The target was an HTH TetR-type domain-containing protein from Eubacteriales, possibly just one domain of the full protein. The binding site was a mostly helical surface with exposed leucines and phenylalanine among charged side chains, many of them glutamates.

Target sequence: MRITKDPAVRRQEIVEQARLQFEARGISKTSMNEIAVGVGVAKGLIYYYFPSKEHLVEEVISQFIQELDESLSQIIQRGDLDFYAKLTAILELYFSAIRSHPTVMVFSPADPGVFSLIRERMSEIALRHAGVLLQQGMQQNLIQIRYPEHMLRMLIRGLGDLYIEGVRQLPILVTLIEQTLGLEKERLYLNERCLSGPD

The binder was a 120-residue nanobody, starting from this sequence: QVQLVETGGGLVQAGGSLRLSCAASGNIFSINVMGWFRQAPGKQRELVAAINIVGLTNYADSVKGRFTISRDNTKGSVYLQMNSLKPEDTAVYYCAATTGLKLTLYADYWGRGTQVTVSS

All structures and outcomes here were computed, and none was tested experimentally. Residues are numbered sequentially along each chain, not by an antibody scheme. A script chose the swaps, and each variant was built on and compared with the best design so far, called the baseline.

At the start, the binder's CDR2 residues V54 and L56 lay against the target's S71, Q74, I75, A89, E92 and L93. CDR3 reached the target's E13 to L20 stretch and F64, while CDR1 hydrogen-bonded to the target's S100.

G100W, in CDR3, was predicted to strengthen binding and became the baseline. The glycine had only grazed the target's R19 and H101, whereas tryptophan rested against both, plus F64 and V104. The large ring probably filled space that glycine left empty. The binder's Y106 lost contact with the target's R19 and L20, and its D108 no longer sat near the like charge of the target's E23.

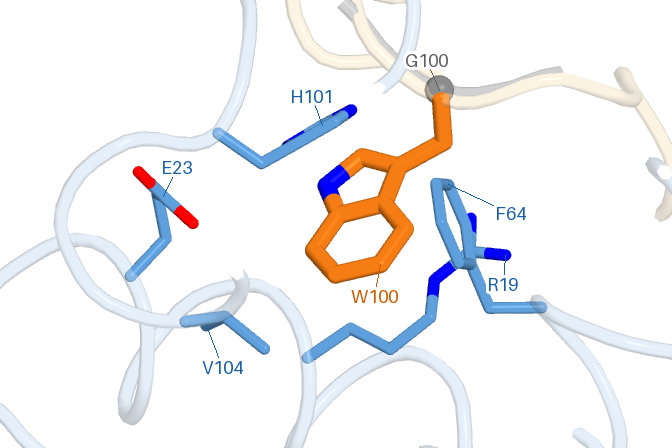
G100W near the target's R19, F64 and H101, with the old side chain gray, the new one orange and target residues blue. The close-ups each come from a single predicted structure, whose polar contacts are dashed; a bond that most other predictions lack is treated as absent in the text.

I31E, in CDR1, was far inferior by the score. The isoleucine's backbone had hydrogen-bonded to the target's R193, but with glutamate the binder could not be placed reliably. Losing a backbone bond is not an obvious consequence of this swap, so the contacts left the cause unclear.

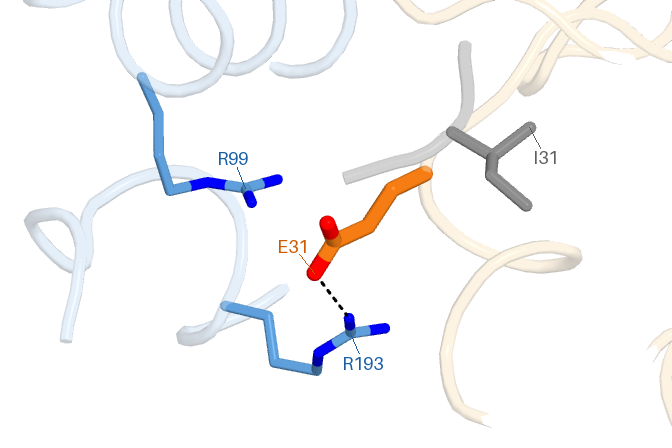
I31E with the target's R99 and R193.

With Y106L in CDR3, the binder was predicted to bind worse. Tyrosine had touched the target's E13 and E16 and made a backbone hydrogen bond to E16. Leucine kept only a side-chain contact with E16, suggesting that the broad ring covered this helix better.

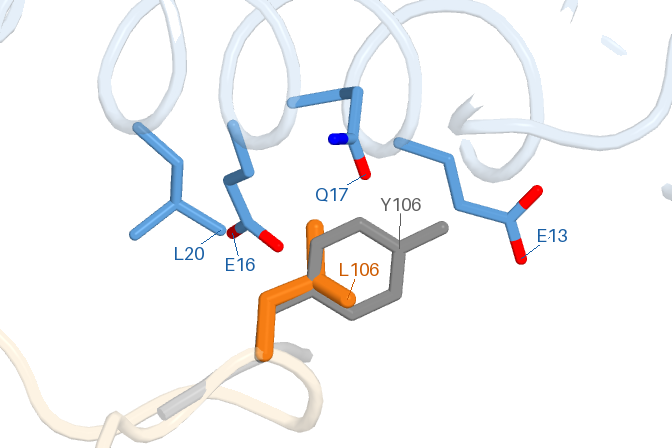
Y106L beside the target's E13, E16, Q17 and L20.

I31D was predicted to weaken binding. In place of the backbone bond to the target's R193, aspartate formed a hydrogen bond to S96 and a salt bridge with R99. Nearby, the binder's F29 stopped resting against the target's R193. As with glutamate, an acid here did not help, perhaps because the new polar contacts did not repay the cost of removing it from water.

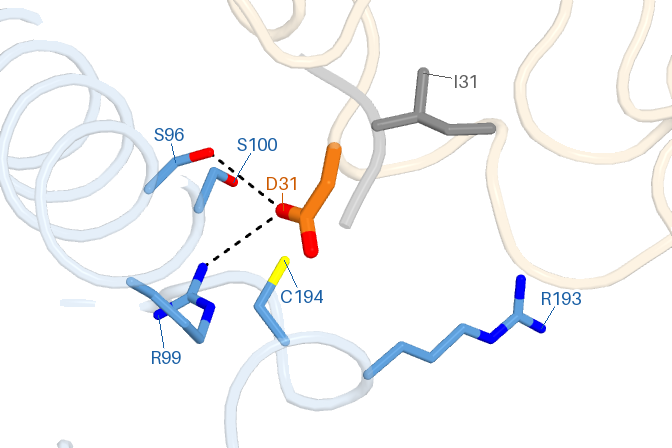
I31D with the target's S96, R99 and R193.

N32Y, also in CDR1, left the score about level, and the baseline stayed. Asparagine's hydrogen bond to the target's S96 disappeared, and tyrosine found no lasting partner. Small gains and losses elsewhere may have balanced, but that bond appeared dispensable.

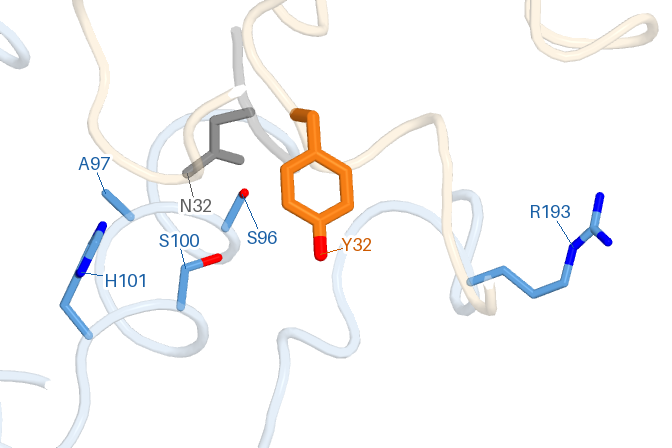
N32Y near the target's S96, A97 and S100.

Pairing N32D with L56D in CDR2 made a variant predicted to bind far worse. Asparagine had bonded to the target's S96 and leucine had lain against S71 and Q74, but the variant had no dependable placement. Burying carboxylates can be costly, though neither swap could be blamed alone.

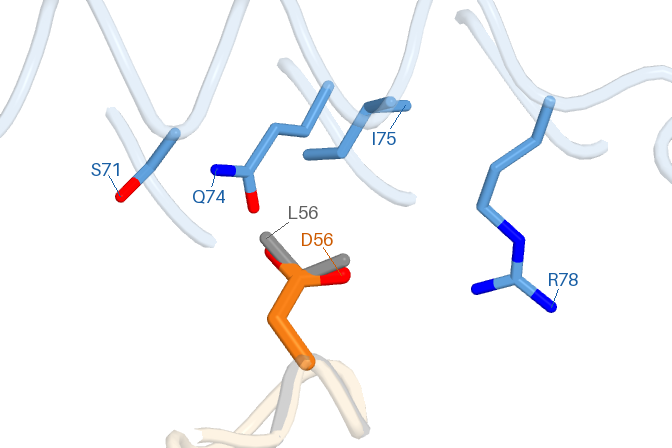
L56D overlaid on the earlier design's pose, with the target's S71, Q74, I75 and R78.

L101A, in CDR3, was predicted to weaken binding sharply. Leucine had nestled among the target's F64, E67, L68 and A97, and with alanine the binding position became uncertain. A methyl group was probably too small for this largely hydrophobic patch.

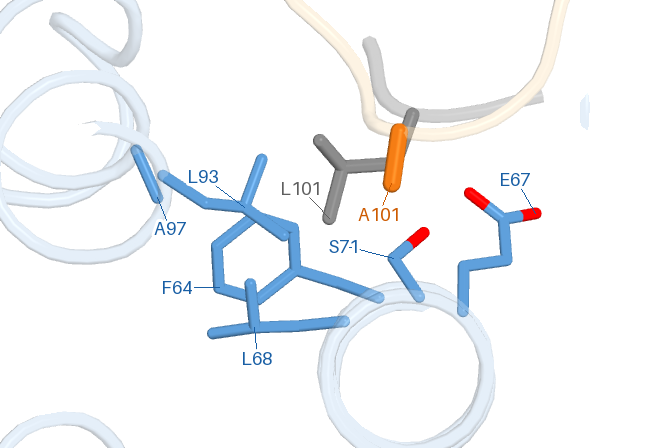
L101A among the target's F64, E67, L68 and A97.

L56G together with L101I was far inferior by the score. The two leucines had covered the target's S71 and Q74 and the patch around F64, and no reliable complex emerged without them. Glycine removes a side chain and isoleucine branches closer to the backbone, but their effects could not be separated.

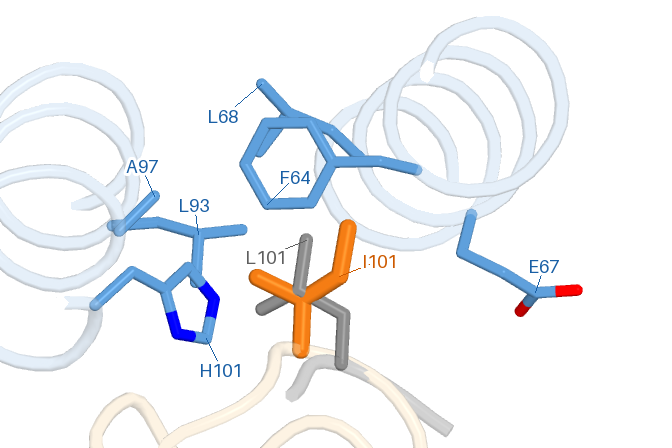
L101I near the target's F64, L68 and L93.

The combination of F29G in CDR1 and D108F in CDR3 was predicted to bind better, and both swaps were carried forward. Position 29 gave up its contacts with the target's R193 for a backbone hydrogen bond to R99. At 108, aspartate had hardly reached the target's L20, while phenylalanine lay across L20, E23 and A24. The binder also gained hydrogen bonds from N32 to the target's S100 and from T99 to the target's E23. A ring plausibly suited the exposed leucine and alanine, although neither swap was tested alone.

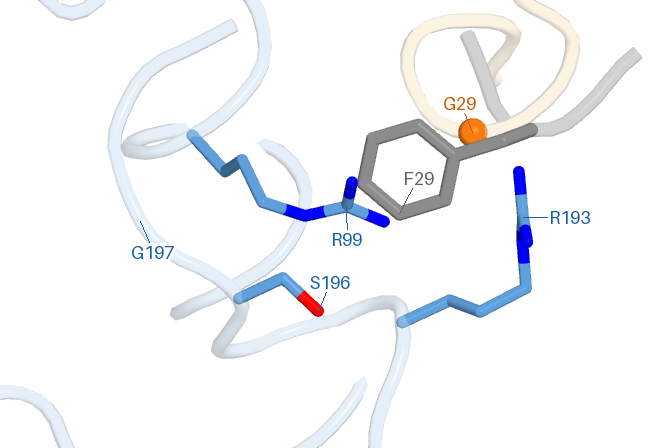
F29G with the target's R99 and R193.

T98I with K102P, both in CDR3, was predicted to weaken binding greatly. Threonine had hydrogen-bonded to the target's E23, and lysine had only brushed E67. The variant could not be positioned with any certainty. Either the lost hydroxyl or proline's constraint on the loop could have been responsible.

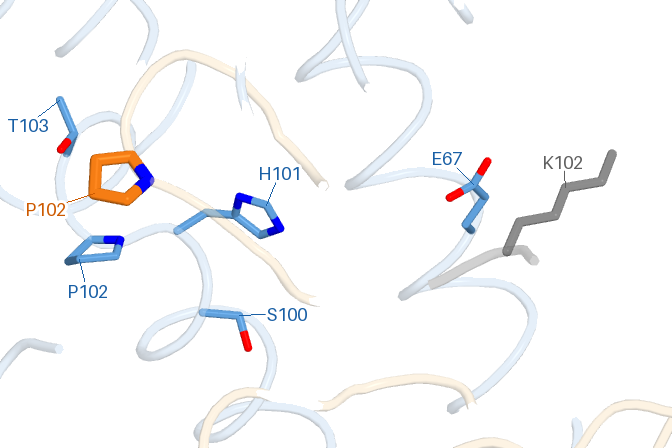
K102P overlaid on the earlier design's pose, near the target's E67 and H101.

By the score, W100R was far inferior. Tryptophan had contacted the target's R19, V60, F64 and H101 and hydrogen-bonded to the backbone of R19. Arginine gave no trustworthy arrangement, probably because a flexible, charged chain was a poor substitute for a ring in this partly nonpolar spot.

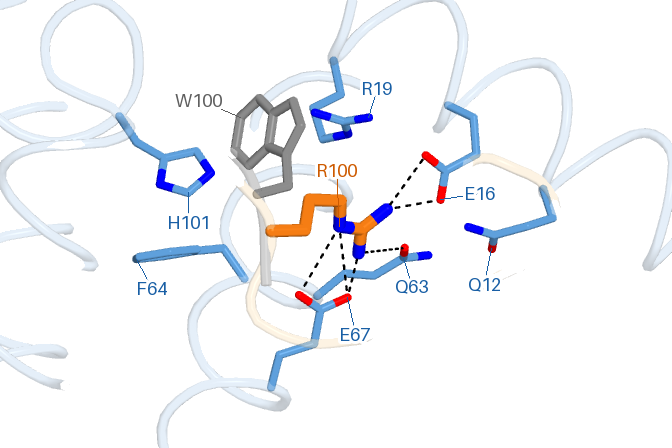
W100R with the target's E16, R19, F64, E67 and H101.

L101Q was predicted to bind much worse. Leucine's close fit against the target's F64, E67 and L68 gave way to glancing contacts. The binder shifted, and its N32 lost hydrogen bonds to the target's S96 and S100. Together with the alanine result, this suggested that the position needed both bulk and nonpolar character.

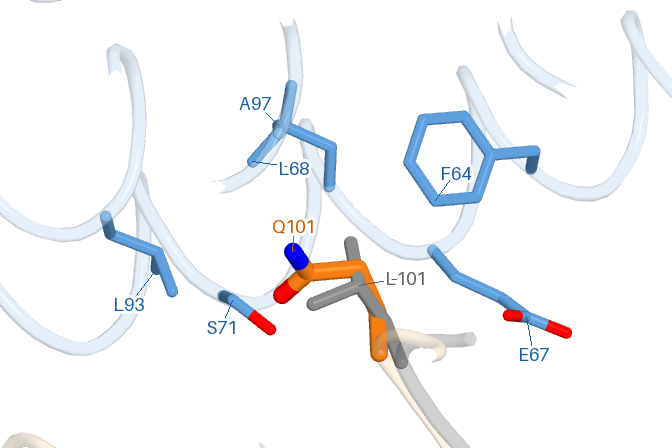
L101Q among the target's F64, E67, L68 and L93.

L56P, in CDR2, was also predicted to weaken binding severely. Leucine had spanned the target's S71, Q74 and I75, while proline just skimmed the last two. The binder's V54 gained contact with I75, which did not make up the loss. Proline probably lacked the reach and may also have strained the loop.

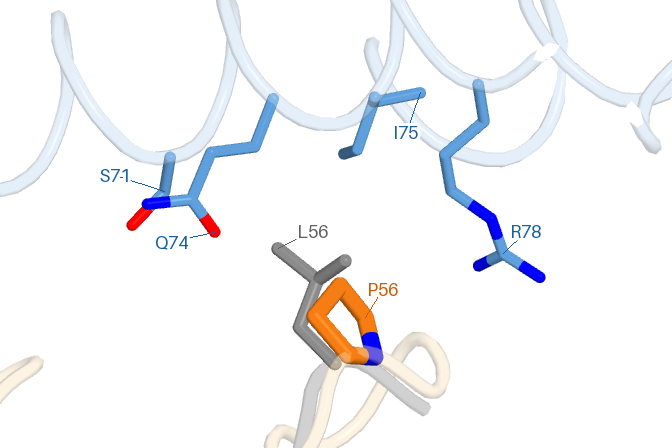
L56P beside the target's S71, Q74 and I75.

W100R combined with F108D was inferior by the score, though less so than W100R alone. The binder shifted, and its arginine formed salt bridges with the target's E16 and E67 but lost tryptophan's contacts with V60 and F64 and sat near the positive R19. Aspartate left the target's L20, E23 and A24 to pair with R19, which may have eased that repulsion. The binder's T99 also lost its bonds to the target's E23. The salt bridges apparently did not replace what the two rings supplied.

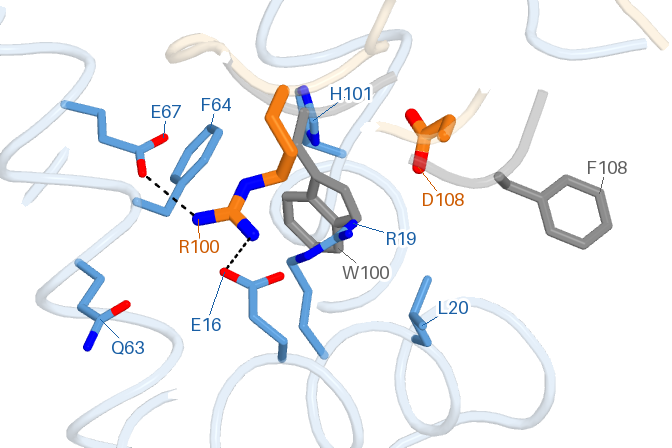
W100R and F108D with the target's E16, R19, L20, F64 and E67.

With W100Q, the variant was predicted to bind far worse. No reliable placement remained once tryptophan left the target's R19, V60, F64 and H101. Glutamine is neutral and can also donate a hydrogen bond, so the ring's size and nonpolar surface seemed to be what mattered.

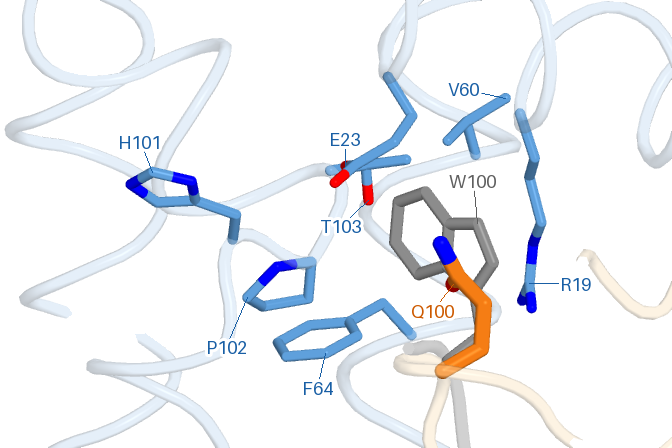
W100Q near the target's R19, V60, F64 and H101.

Y106E was predicted to weaken binding. Tyrosine had stretched over the target's E16, Q17 and L20, but glutamate touched only E16, and the binder's T99 lost some contacts with the target's E23 and H101. As with leucine, reduced coverage was a likely cause, here with a negative charge added beside an acidic helix.

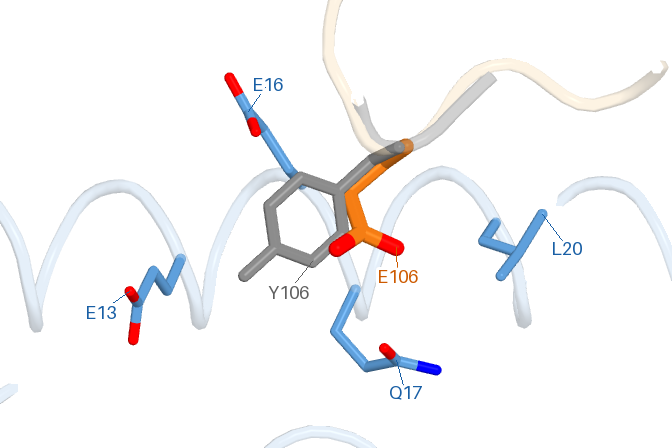
Y106E beside the target's E13, E16, Q17 and L20.

T104D, in CDR3, was far inferior by the score. Threonine had hydrogen-bonded to the target's E16, and aspartate instead put a negative charge next to it. Trading a bond for repulsion probably explained the loss. The binder's Y106 also slipped away from the target's Q17.

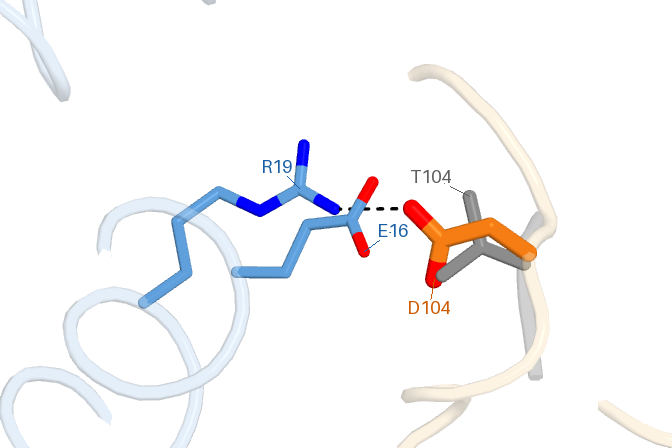
T104D with the target's E16 and R19.

N32L, in CDR1, was superior by the score and was kept. Asparagine had hydrogen-bonded to the target's S96 and S100, whereas leucine rested against both and also reached F64. In CDR2, the binder's I53 gained contact with the target's L93, and V54 with I75. Leucine seemed to fit the edge of the hydrophobic patch, where the larger tyrosine had found no steady contact on an earlier baseline.

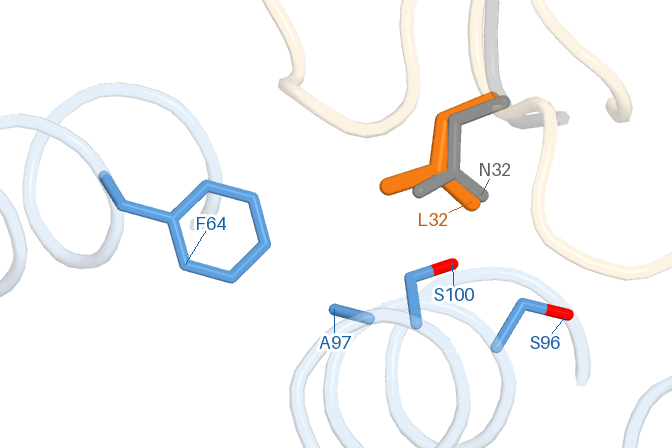
N32L with the target's F64, S96, A97 and S100.

The best design overall carried F29G, N32L, G100W and D108F. It was predicted to bind far better than the starting nanobody, with a confidently modelled interface.

Final sequence: QVQLVETGGGLVQAGGSLRLSCAASGNIGSILVMGWFRQAPGKQRELVAAINIVGLTNYADSVKGRFTISRDNTKGSVYLQMNSLKPEDTAVYYCAATTWLKLTLYAFYWGRGTQVTVSS

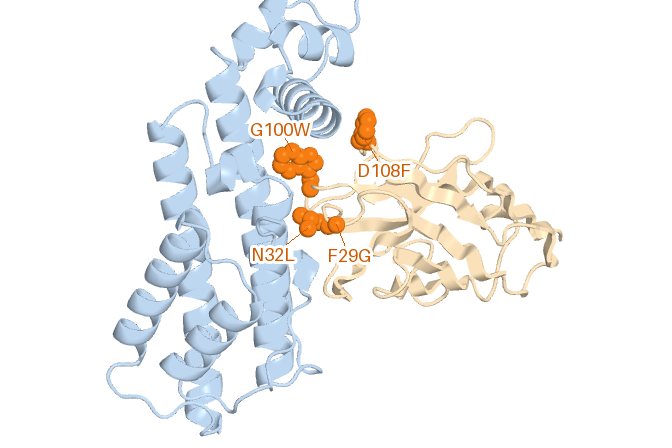
The final complex, with the target pale blue, the binder pale orange and side chains that differ from the start as orange spheres.

For this target, the predictions favored well-fitted nonpolar side chains around its F64: tryptophan at binder position 100 and leucines at 101 and 32. In CDR2, they favored L56 against the target's S71, Q74 and I75, with the binder's I53 and V54 covering the target's L93. Along the target's E16 to A24 helix, they favored tyrosine at binder position 106 and probably phenylalanine at 108, which was only introduced alongside F29G. The binder's T104 and T99 supplied neutral hydrogen-bond partners for the target's E16 and E23.

The predictions disfavored acids at binder positions 31, 104 and 106, small or polar replacements at 101, arginine or glutamine at 100, and proline at 56. Variants that gained salt bridges still fell below the baseline, while those that advanced all added nonpolar contact.